Biochemist: The target is a transcriptional regulatory protein from Actinomycetes, possibly just one domain of it.

Target sequence: MLNAIESKVELIRWPVDAARRAACRDQGVMRLLVLEAGVEAPVCTDVREDWVRTPVSRSDLRARIDALRVKGSADFLPTVDPNGVLRYRRMSVVLSPTETDLVNRLAESFSHVVPREVLLEALSRTSQPSRNALDLHIMRIRRRVKPLDLALRTVWGRGYVMESADAAS

Starting minibinder: SLPLLPKKHRRAVRKLIAEGASFNVILVQIQLLIIEYEQSGGELEEDEDDEDEEDATQAEFEAEVQNSPDFTQEEVNAIKAEVRGIQ

Modelled complex:
């Protein structure tokens, strides 16, 4: 089951609900600004934001929603840049070099189990790996990514999976 | 009977009516909710905050729309048709 906030397009009356527009932007929520006649159209630089002017046909509205969902889906996966910055939706966190190596493996297989041995192999590049060292790094990563609404779930006997916090429950 | 707009969706429309939103805005809200319902395969998704609010029945919702001083009868009829899935 997907996160209802991520799958839902919020209706924002523009400009009456300007504060709600800002809140949705900060939360990465897809939204559609609804303009009445005479209102100057805003600039929507966020791929998760678009506008329509009333009246609008159901056909045109659906086309806008579909386009919004296509453009927004590119931010549905976590990414790690060369500087060790993990980004998910509209949030980011800086990772250590060791955390970056592990998270690269987890993010490459987002929502799928990464075997413990694969993660131990990633650790071997910097030090002699051990299960205790991996468990400590996993604990730290789990805490680090939680504010981004990412969960790092243990799959007993197998390994670990990085997934959205809503999918983890 | 015909499919009806889910309870959570009726609540969202009622909030816009209470806030004095125009007919055109309310119609867009109804259409948006229908589109999202169709795209989810008919599965109702709820925010965690919904459990505290009392839902109006479909009949109570339509009566509220009918009795609103802000809409013409033509507009009331259009809203009812959208909610009932006739358009």
């Amino acid at each position: 089951m997907l996160n209802a906030i991520e799958s839902k397009v919020e209706l924002i009356r523009w400009p009456v609900d300007a504060a709600r527009r800002a809140a949705c932007r900060d939360q990465g929520v897809m939204r559609l600004l609804v303009l009445e006649a005479g209102v100057e159209a805003p600039v929507c630089t966020d791929v998760r934001e678009d506008w329509v002017r009333t009246p609008v046909s159901r056909s045109d509205l659906r086309a806008r929603i579909d386009a919004l969902r296509v453009k927004g889906s590119a931010d549905f996966l976590p990414t790690v840049d060369p500087n060790g910055v993990l980004r998910y939706r509209r949030m980011s966190v800086v990772l250590s070099p060791t955390e970056t190596d592990l998270v690269n493996r987890l993010a490459e297989s987002f929502s799928h189990v990464v075997p413990r041995e694969v993660l131990l192999e990633a650790l071997s590049r910097t030090s002699q790996p051990s299960r205790n060292a991996l468990d400590l790094h996993i604990m730290r990563i789990r805490r680090r990514v939680k504010p981004l609404d990412l969960a790092l779930r243990t799959v007993w006997g197998r390994g670990y999976v990085m997934e959205s916090a809503d999918a983890a429950s | 009977s015909l499919p009806l707009l889910p309870k959570k969706h009726r609540r969202a429309v009622r909030k816009l009516i209470a806030e004095g939103a125009s007919f055109n805005v309310i119609l867009v809200q109804i259409q948006l909710l229908i589109i999202e319902y169709e795209q989810s395969g008919g599965e109702l998704e709820e925010d965690e905050d919904d459990e505290d609010e009392e839902d109006a029945t479909q009949a109570e919702f339509e009566a509220e729309v009918q009795n609103s001083p802000d809409f013409t009868q033509e507009e009331v009829n259009a809203i009812k048709a959208e909610v009932r899935g006739i358009q």

Structural biologist: All structures and binding outcomes here are computed predictions, not laboratory measurements.

Biochemist: What happens with Q29N and E36F in the binder?

Structural biologist: Gln29 packs on target Leu11, while binder Glu36 hydrogen-bonds to the target's Val9 backbone and forms a salt bridge with its Arg69. The variant underperforms badly in silico, and the starting design stays. No reliable binding arrangement emerges, so the contacts cannot say why.

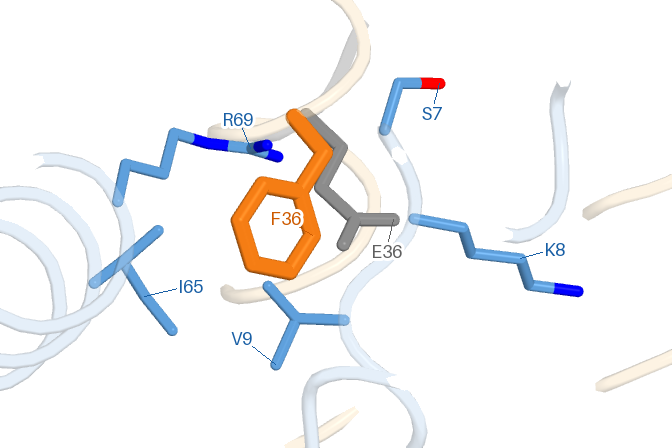
E36F, overlaid on the starting pose near target Val9 and Arg69, with the old side chain gray, the new one orange and target residues blue. Throughout, dashed lines are the polar contacts of just the one model drawn; some don't hold up in repeat predictions, and the text doesn't count them.

Biochemist: What about Q29M with L32F?

Structural biologist: Beside Gln29's contact with target Leu11, binder Leu32 lies against the target's Val9, Leu11 and Ile65. This pair outperforms the start in silico and becomes the running best. Both new residues keep those partners, while binder Val28 trades Leu11 for target Val34 and Thr54. Phenylalanine may fill the hydrophobic patch better, though methionine could also contribute.

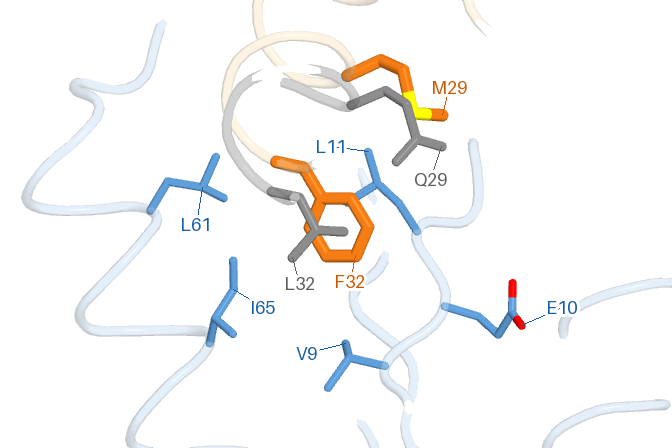
L32F and Q29M with target Val9, Leu11 and Ile65.

Biochemist: How do L16D and F32W fare?

Structural biologist: Binder Leu16 rests on target Arg13, and Phe32 covers that hydrophobic patch. In silico, the variant underperforms the running best and is dropped. Asp16 forms a salt bridge with Arg13, and Trp32 adds target Glu10 and a hydrogen bond to Val9's backbone. Those gains may not repay the cost of taking polar groups out of water.

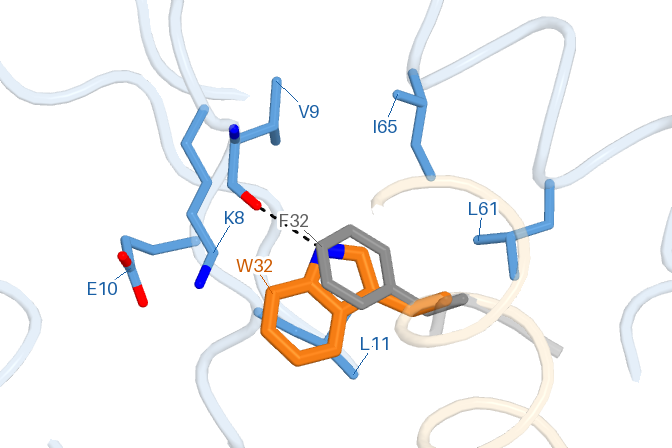
F32W with target Val9, Glu10, Leu11 and Ile65.

Biochemist: And H9L with A78Q?

Structural biologist: Neither His9 nor Ala78 of the binder touches the target consistently. The trial outperforms the running best in silico, so both mutations carry forward. The new residues make no lasting contact either, although binder Val28 regains target Leu11. Any benefit is probably indirect, perhaps through the binder's helices.

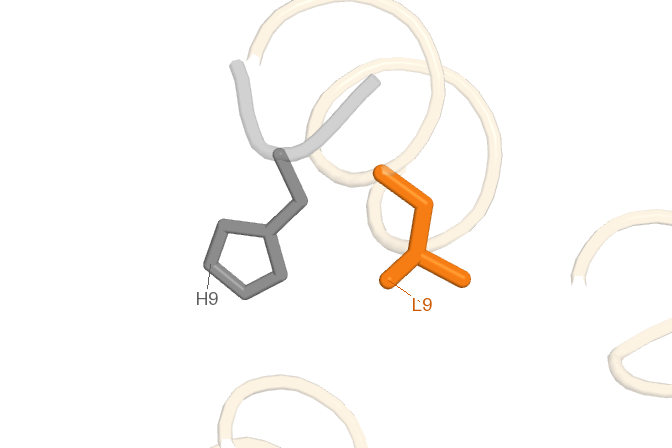
H9L, with no target residue close enough to draw.

Biochemist: What do E36D and E38K do?

Structural biologist: Binder Glu36 now only grazes target Lys8, while Glu38 forms salt bridges with target Arg58 and Arg62. The result is level in silico, leaving the running best in place. Asp36 pairs with target Arg69, and Lys38 has no steady partner. A gain may offset a loss, or these charges may matter little.

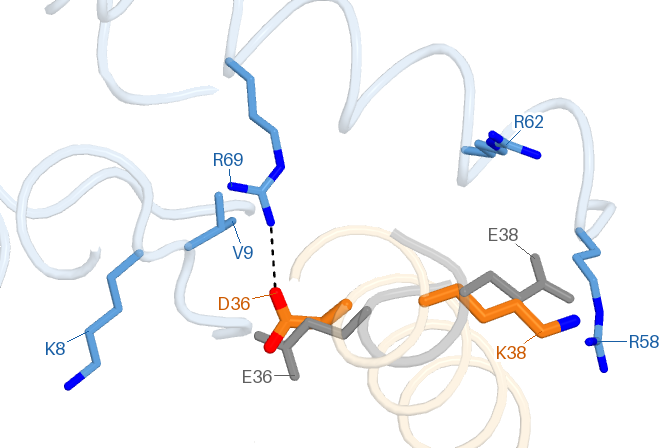
E36D and E38K with target Arg58, Arg62 and Arg69.

Biochemist: Suppose the binder takes L16F and F32Y?

Structural biologist: Leu16 contacts target Arg13, and Phe32 contacts target Val9, Leu11 and Ile65. This variant underperforms in silico and is set aside. Phe16 retains Arg13, while Tyr32 hydrogen-bonds to Val9's backbone but loses Ile65. Satisfying the hydroxyl may pull the ring off part of the patch.

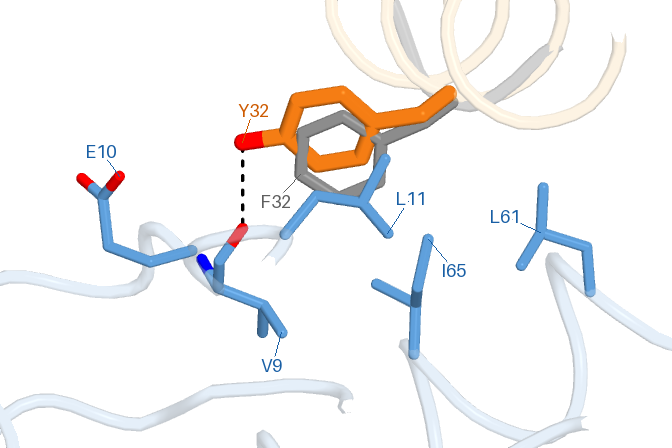
F32Y with target Val9, Leu11 and Ile65.

Biochemist: Where do I35L and E38L lead?

Structural biologist: Binder Ile35 nestles among target Arg58, Leu61, Arg62 and Ile65, and Glu38 pairs with both arginines. The combination underperforms in silico, so neither is kept. Leu35 holds only Leu61 and Arg62, and Leu38 loses the salt bridges. Leucine branches farther from the backbone than isoleucine and may fit less well, though either mutation could be responsible.

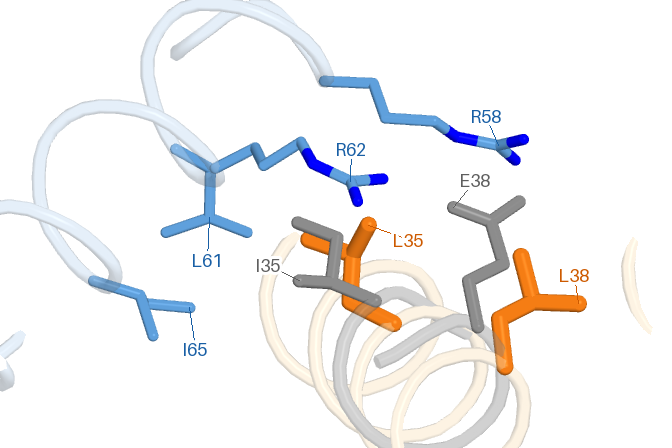
I35L and E38L with target Arg58, Leu61, Arg62 and Ile65.

Biochemist: What about V25I and S68E?

Structural biologist: Binder Val25 packs against the target's Arg13 and Glu36, whereas Ser68, in a loop, has no regular contact. Performance in silico is about equal, and the running best stands. Ile25 additionally reaches target Val34, while Glu68 stays unengaged. There seems to be room for another methyl group, without clear reward.

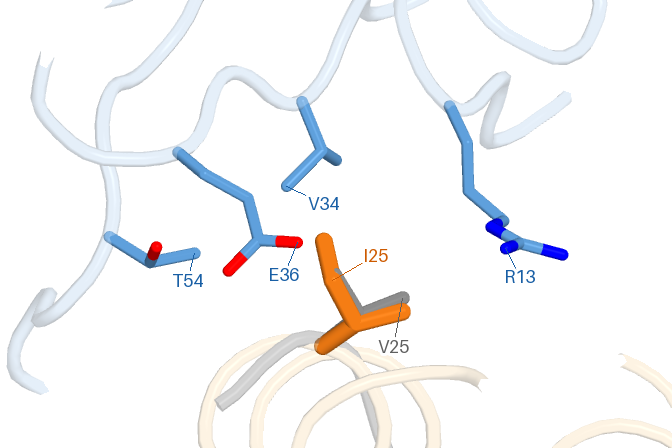
V25I with target Arg13, Val34 and Glu36.

Biochemist: And F32H together with I35L?

Structural biologist: Binder Phe32 and Ile35 cover adjoining surfaces that share target Ile65. The running best remains, as this pair underperforms in silico. His32 keeps target Leu11 and hydrogen-bonds to Val9's backbone, but neither new residue reaches Ile65. As with tyrosine, a hydrogen bond appears a poor exchange for hydrophobic packing.

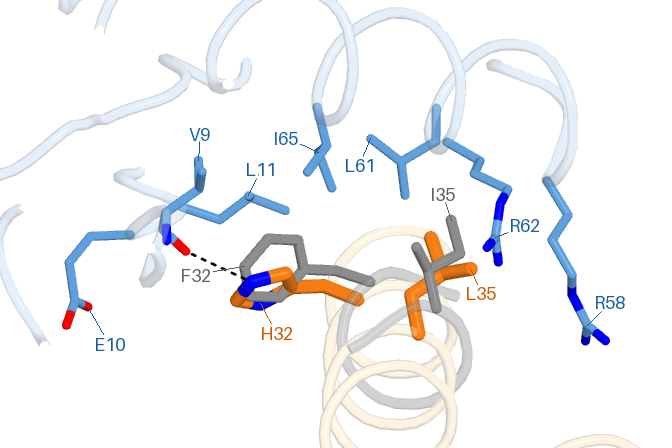
I35L and F32H with target Val9, Leu11, Leu61 and Ile65.

Biochemist: How about Q31R and E36I?

Structural biologist: Binder Gln31 leans on target Arg58, and binder Glu36 brushes target Lys8. Little changes in silico, and neither mutation is adopted. Arg31 keeps Arg58 and hydrogen-bonds to the backbone of target Val56, while Ile36 only skims target Val9, Ile65 and Arg69. An acid at position 36 looks dispensable here.

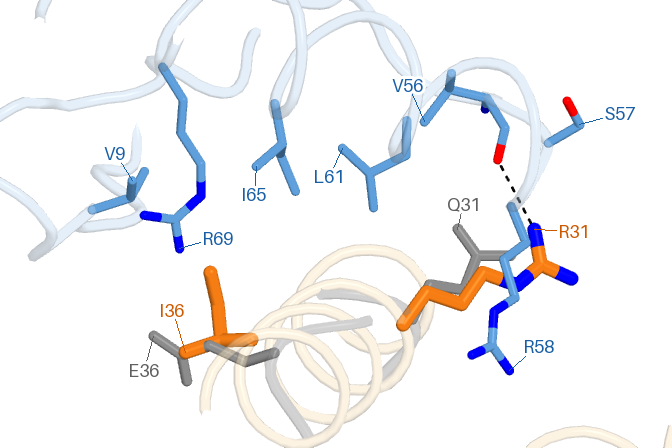
Q31R and E36I with target Val56, Arg58 and Arg69.

Biochemist: What comes of L16R and E38D?

Structural biologist: Binder Leu16 sits against target Arg13, and Glu38 bridges target Arg58 and Arg62. The variant underperforms in silico and is discarded. Both positions lose contact, and binder Ser22 and Val25 let go of target Glu36. Arg13 may repel Arg16, and aspartate may be too short to reach the arginines.

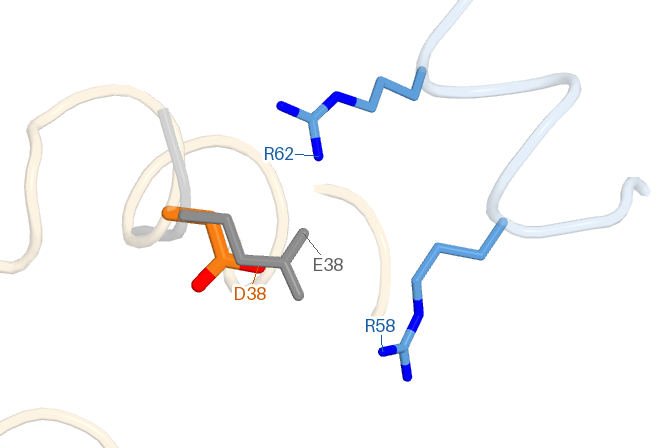
E38D with target Arg58 and Arg62.

Biochemist: And Q31R paired with I35Q?

Structural biologist: Binder Gln31 and Ile35 both touch target Arg58, with Ile35 also meeting Leu61, Arg62 and Ile65. This underperforms by a wide margin in silico and goes no further. Gln35 hydrogen-bonds to target Asp66 but loses Arg58 and Leu61, and Arg31 sits near Arg58's like charge. Since Q31R was tolerated earlier, I suspect the polar residue at 35, though repulsion could contribute.

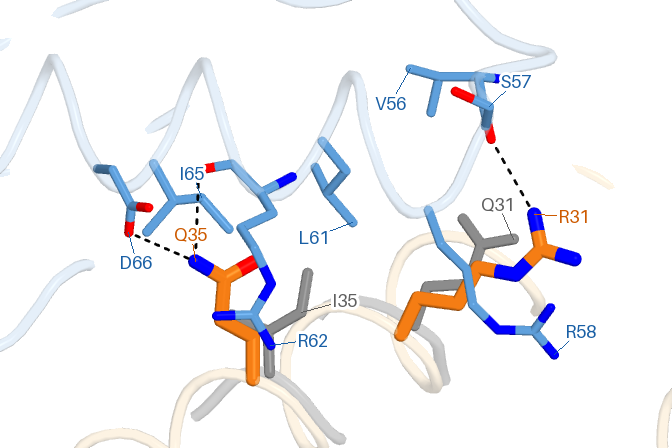
I35Q and Q31R with target Arg58, Leu61 and Asp66.

Biochemist: What about F32Q and I35R?

Structural biologist: Together, binder Phe32 and Ile35 cover target Val9, Leu11, Leu61 and Ile65. The variant heavily underperforms the running best in silico and is rejected. Its placement is too uncertain to read contacts, but it plausibly loses hydrophobic burial while bringing positive charge toward the target's arginines.

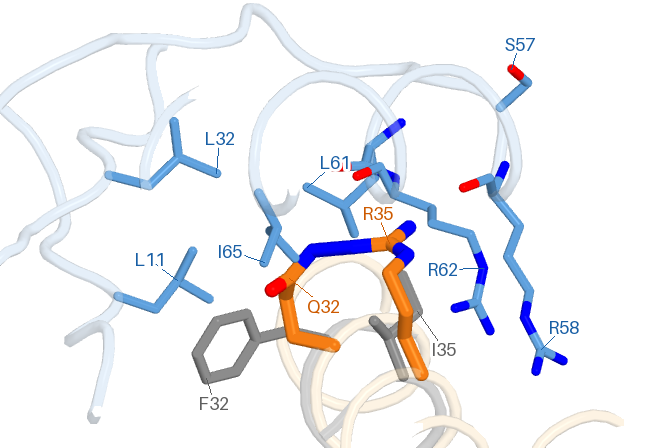
F32Q and I35R, overlaid on the earlier pose near target Leu11, Leu61 and Ile65.

Biochemist: How do V25R and E38W do?

Structural biologist: Binder Val25 abuts target Arg13 and Glu36, while Glu38 pairs with target Arg58 and Arg62. In silico they underperform severely, so the running best holds. No dependable complex is predicted. Arginine might crowd or repel Arg13, and tryptophan cannot form salt bridges, but the cause is unresolved.

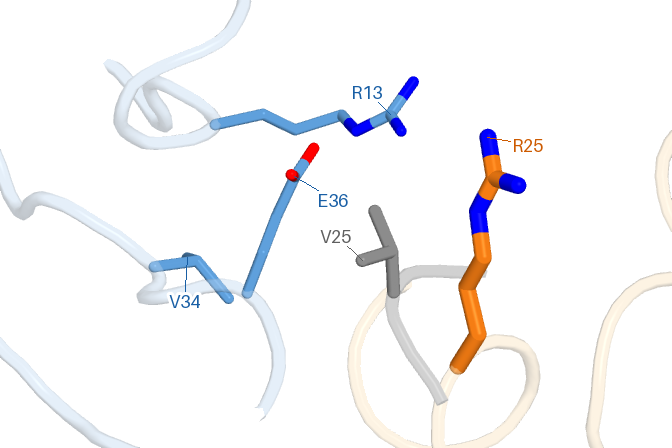
V25R with target Arg13, Val34 and Glu36.

Biochemist: And E19Y with V28I?

Structural biologist: Binder Glu19 forms a salt bridge with target Arg13, and Val28 packs on target Leu11, Val34, Thr54 and Leu61. The pair underperforms in silico and is left behind. Tyr19 scarcely meets Arg13, and Ile28 swaps Leu11 for target Val56. Either the lost charge pairing or the shifted packing could explain it.

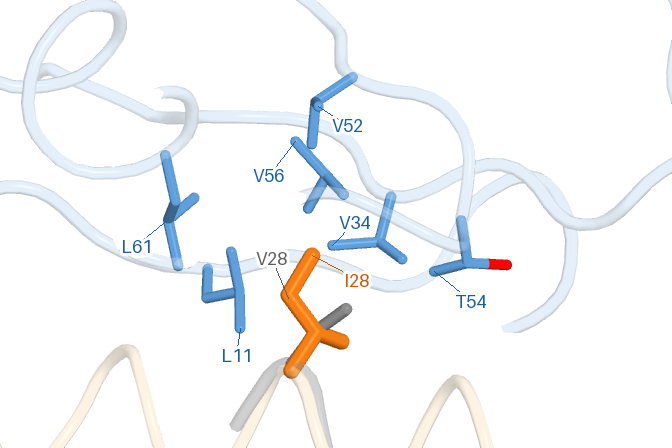
V28I with target Leu11, Val34, Thr54 and Val56.

Biochemist: What happens with P6F and M29Q?

Structural biologist: Binder Pro6 has no stable target contact, and Met29 rests on target Leu11. This trial outperforms the running best in silico and replaces it. Phe6 makes no steady contact, and the restored Gln29 keeps Leu11. Binder Gln31 and Glu82 gain backbone-mediated hydrogen bonds with target Val56 and Arg58, respectively. The binder may settle differently, but neither mutation can be credited alone.

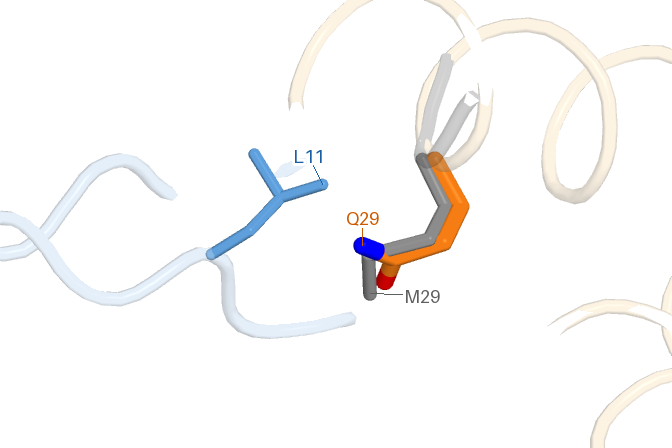
M29Q with target Leu11.

Biochemist: And I35D with I86Y?

Structural biologist: Binder Ile35 packs on target Arg58, Leu61, Arg62 and Ile65, while Ile86 just grazes Arg58. The variant underperforms sharply in silico and is not kept. Asp35 forms salt bridges with both arginines but abandons Leu61 and Ile65, and Tyr86 finds no partner. Binder Val28 also loses target Leu11 and Thr54. Charge pairing apparently cannot replace hydrophobic packing here.

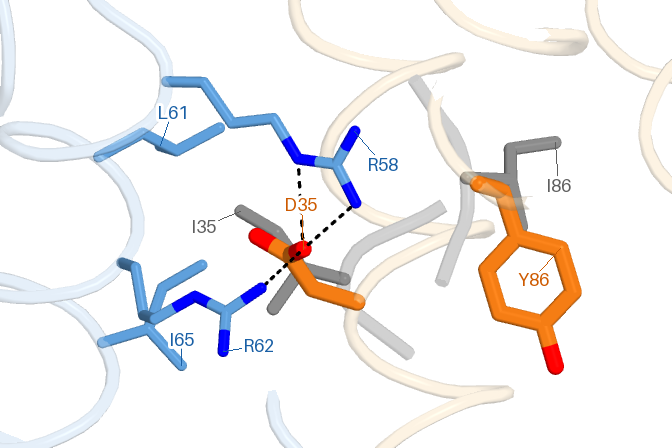
I35D and I86Y with target Arg58, Leu61, Arg62 and Ile65.

Biochemist: Which design comes out best overall?

Structural biologist: The one carrying P6F, H9L, L32F and A78Q. It far outperforms the start in silico, with a confidently predicted interface.

Final sequence: SLPLLFKKLRRAVRKLIAEGASFNVILVQIQFLIIEYEQSGGELEEDEDDEDEEDATQAEFEAEVQNSPDFTQEEVNQIKAEVRGIQ

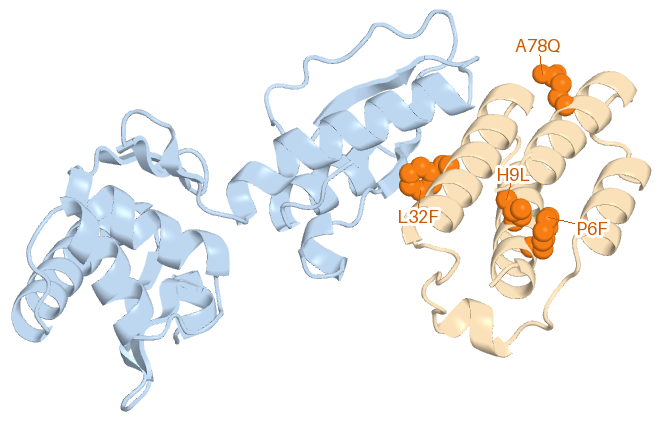
The final complex, with the target pale blue, the binder pale orange and side chains that differ from the start as orange spheres.

Biochemist: So what does this target want from a binder?

Structural biologist: The predictions favor a hydrophobic core along the binder's second helix: Phe32 on target Val9, Leu11 and Ile65, Ile35 against target Leu61, Ile65 and the neighboring arginines, and compact nonpolar residues at 25 and 28. Around it, the best design places Leu16 and Glu19 at target Arg13, Glu38 and Glu82 at target Arg58, and Gln39 at target Asp66 and Arg69. Position 36 looks more forgiving, and Glu38 can be lost in at least one combination.

Because mutations came in pairs, individual preferences remain inferences. Still, the predictions argue against polar groups at 32 and against leucine, polar or charged residues at 35, even where they add a hydrogen bond or salt bridge.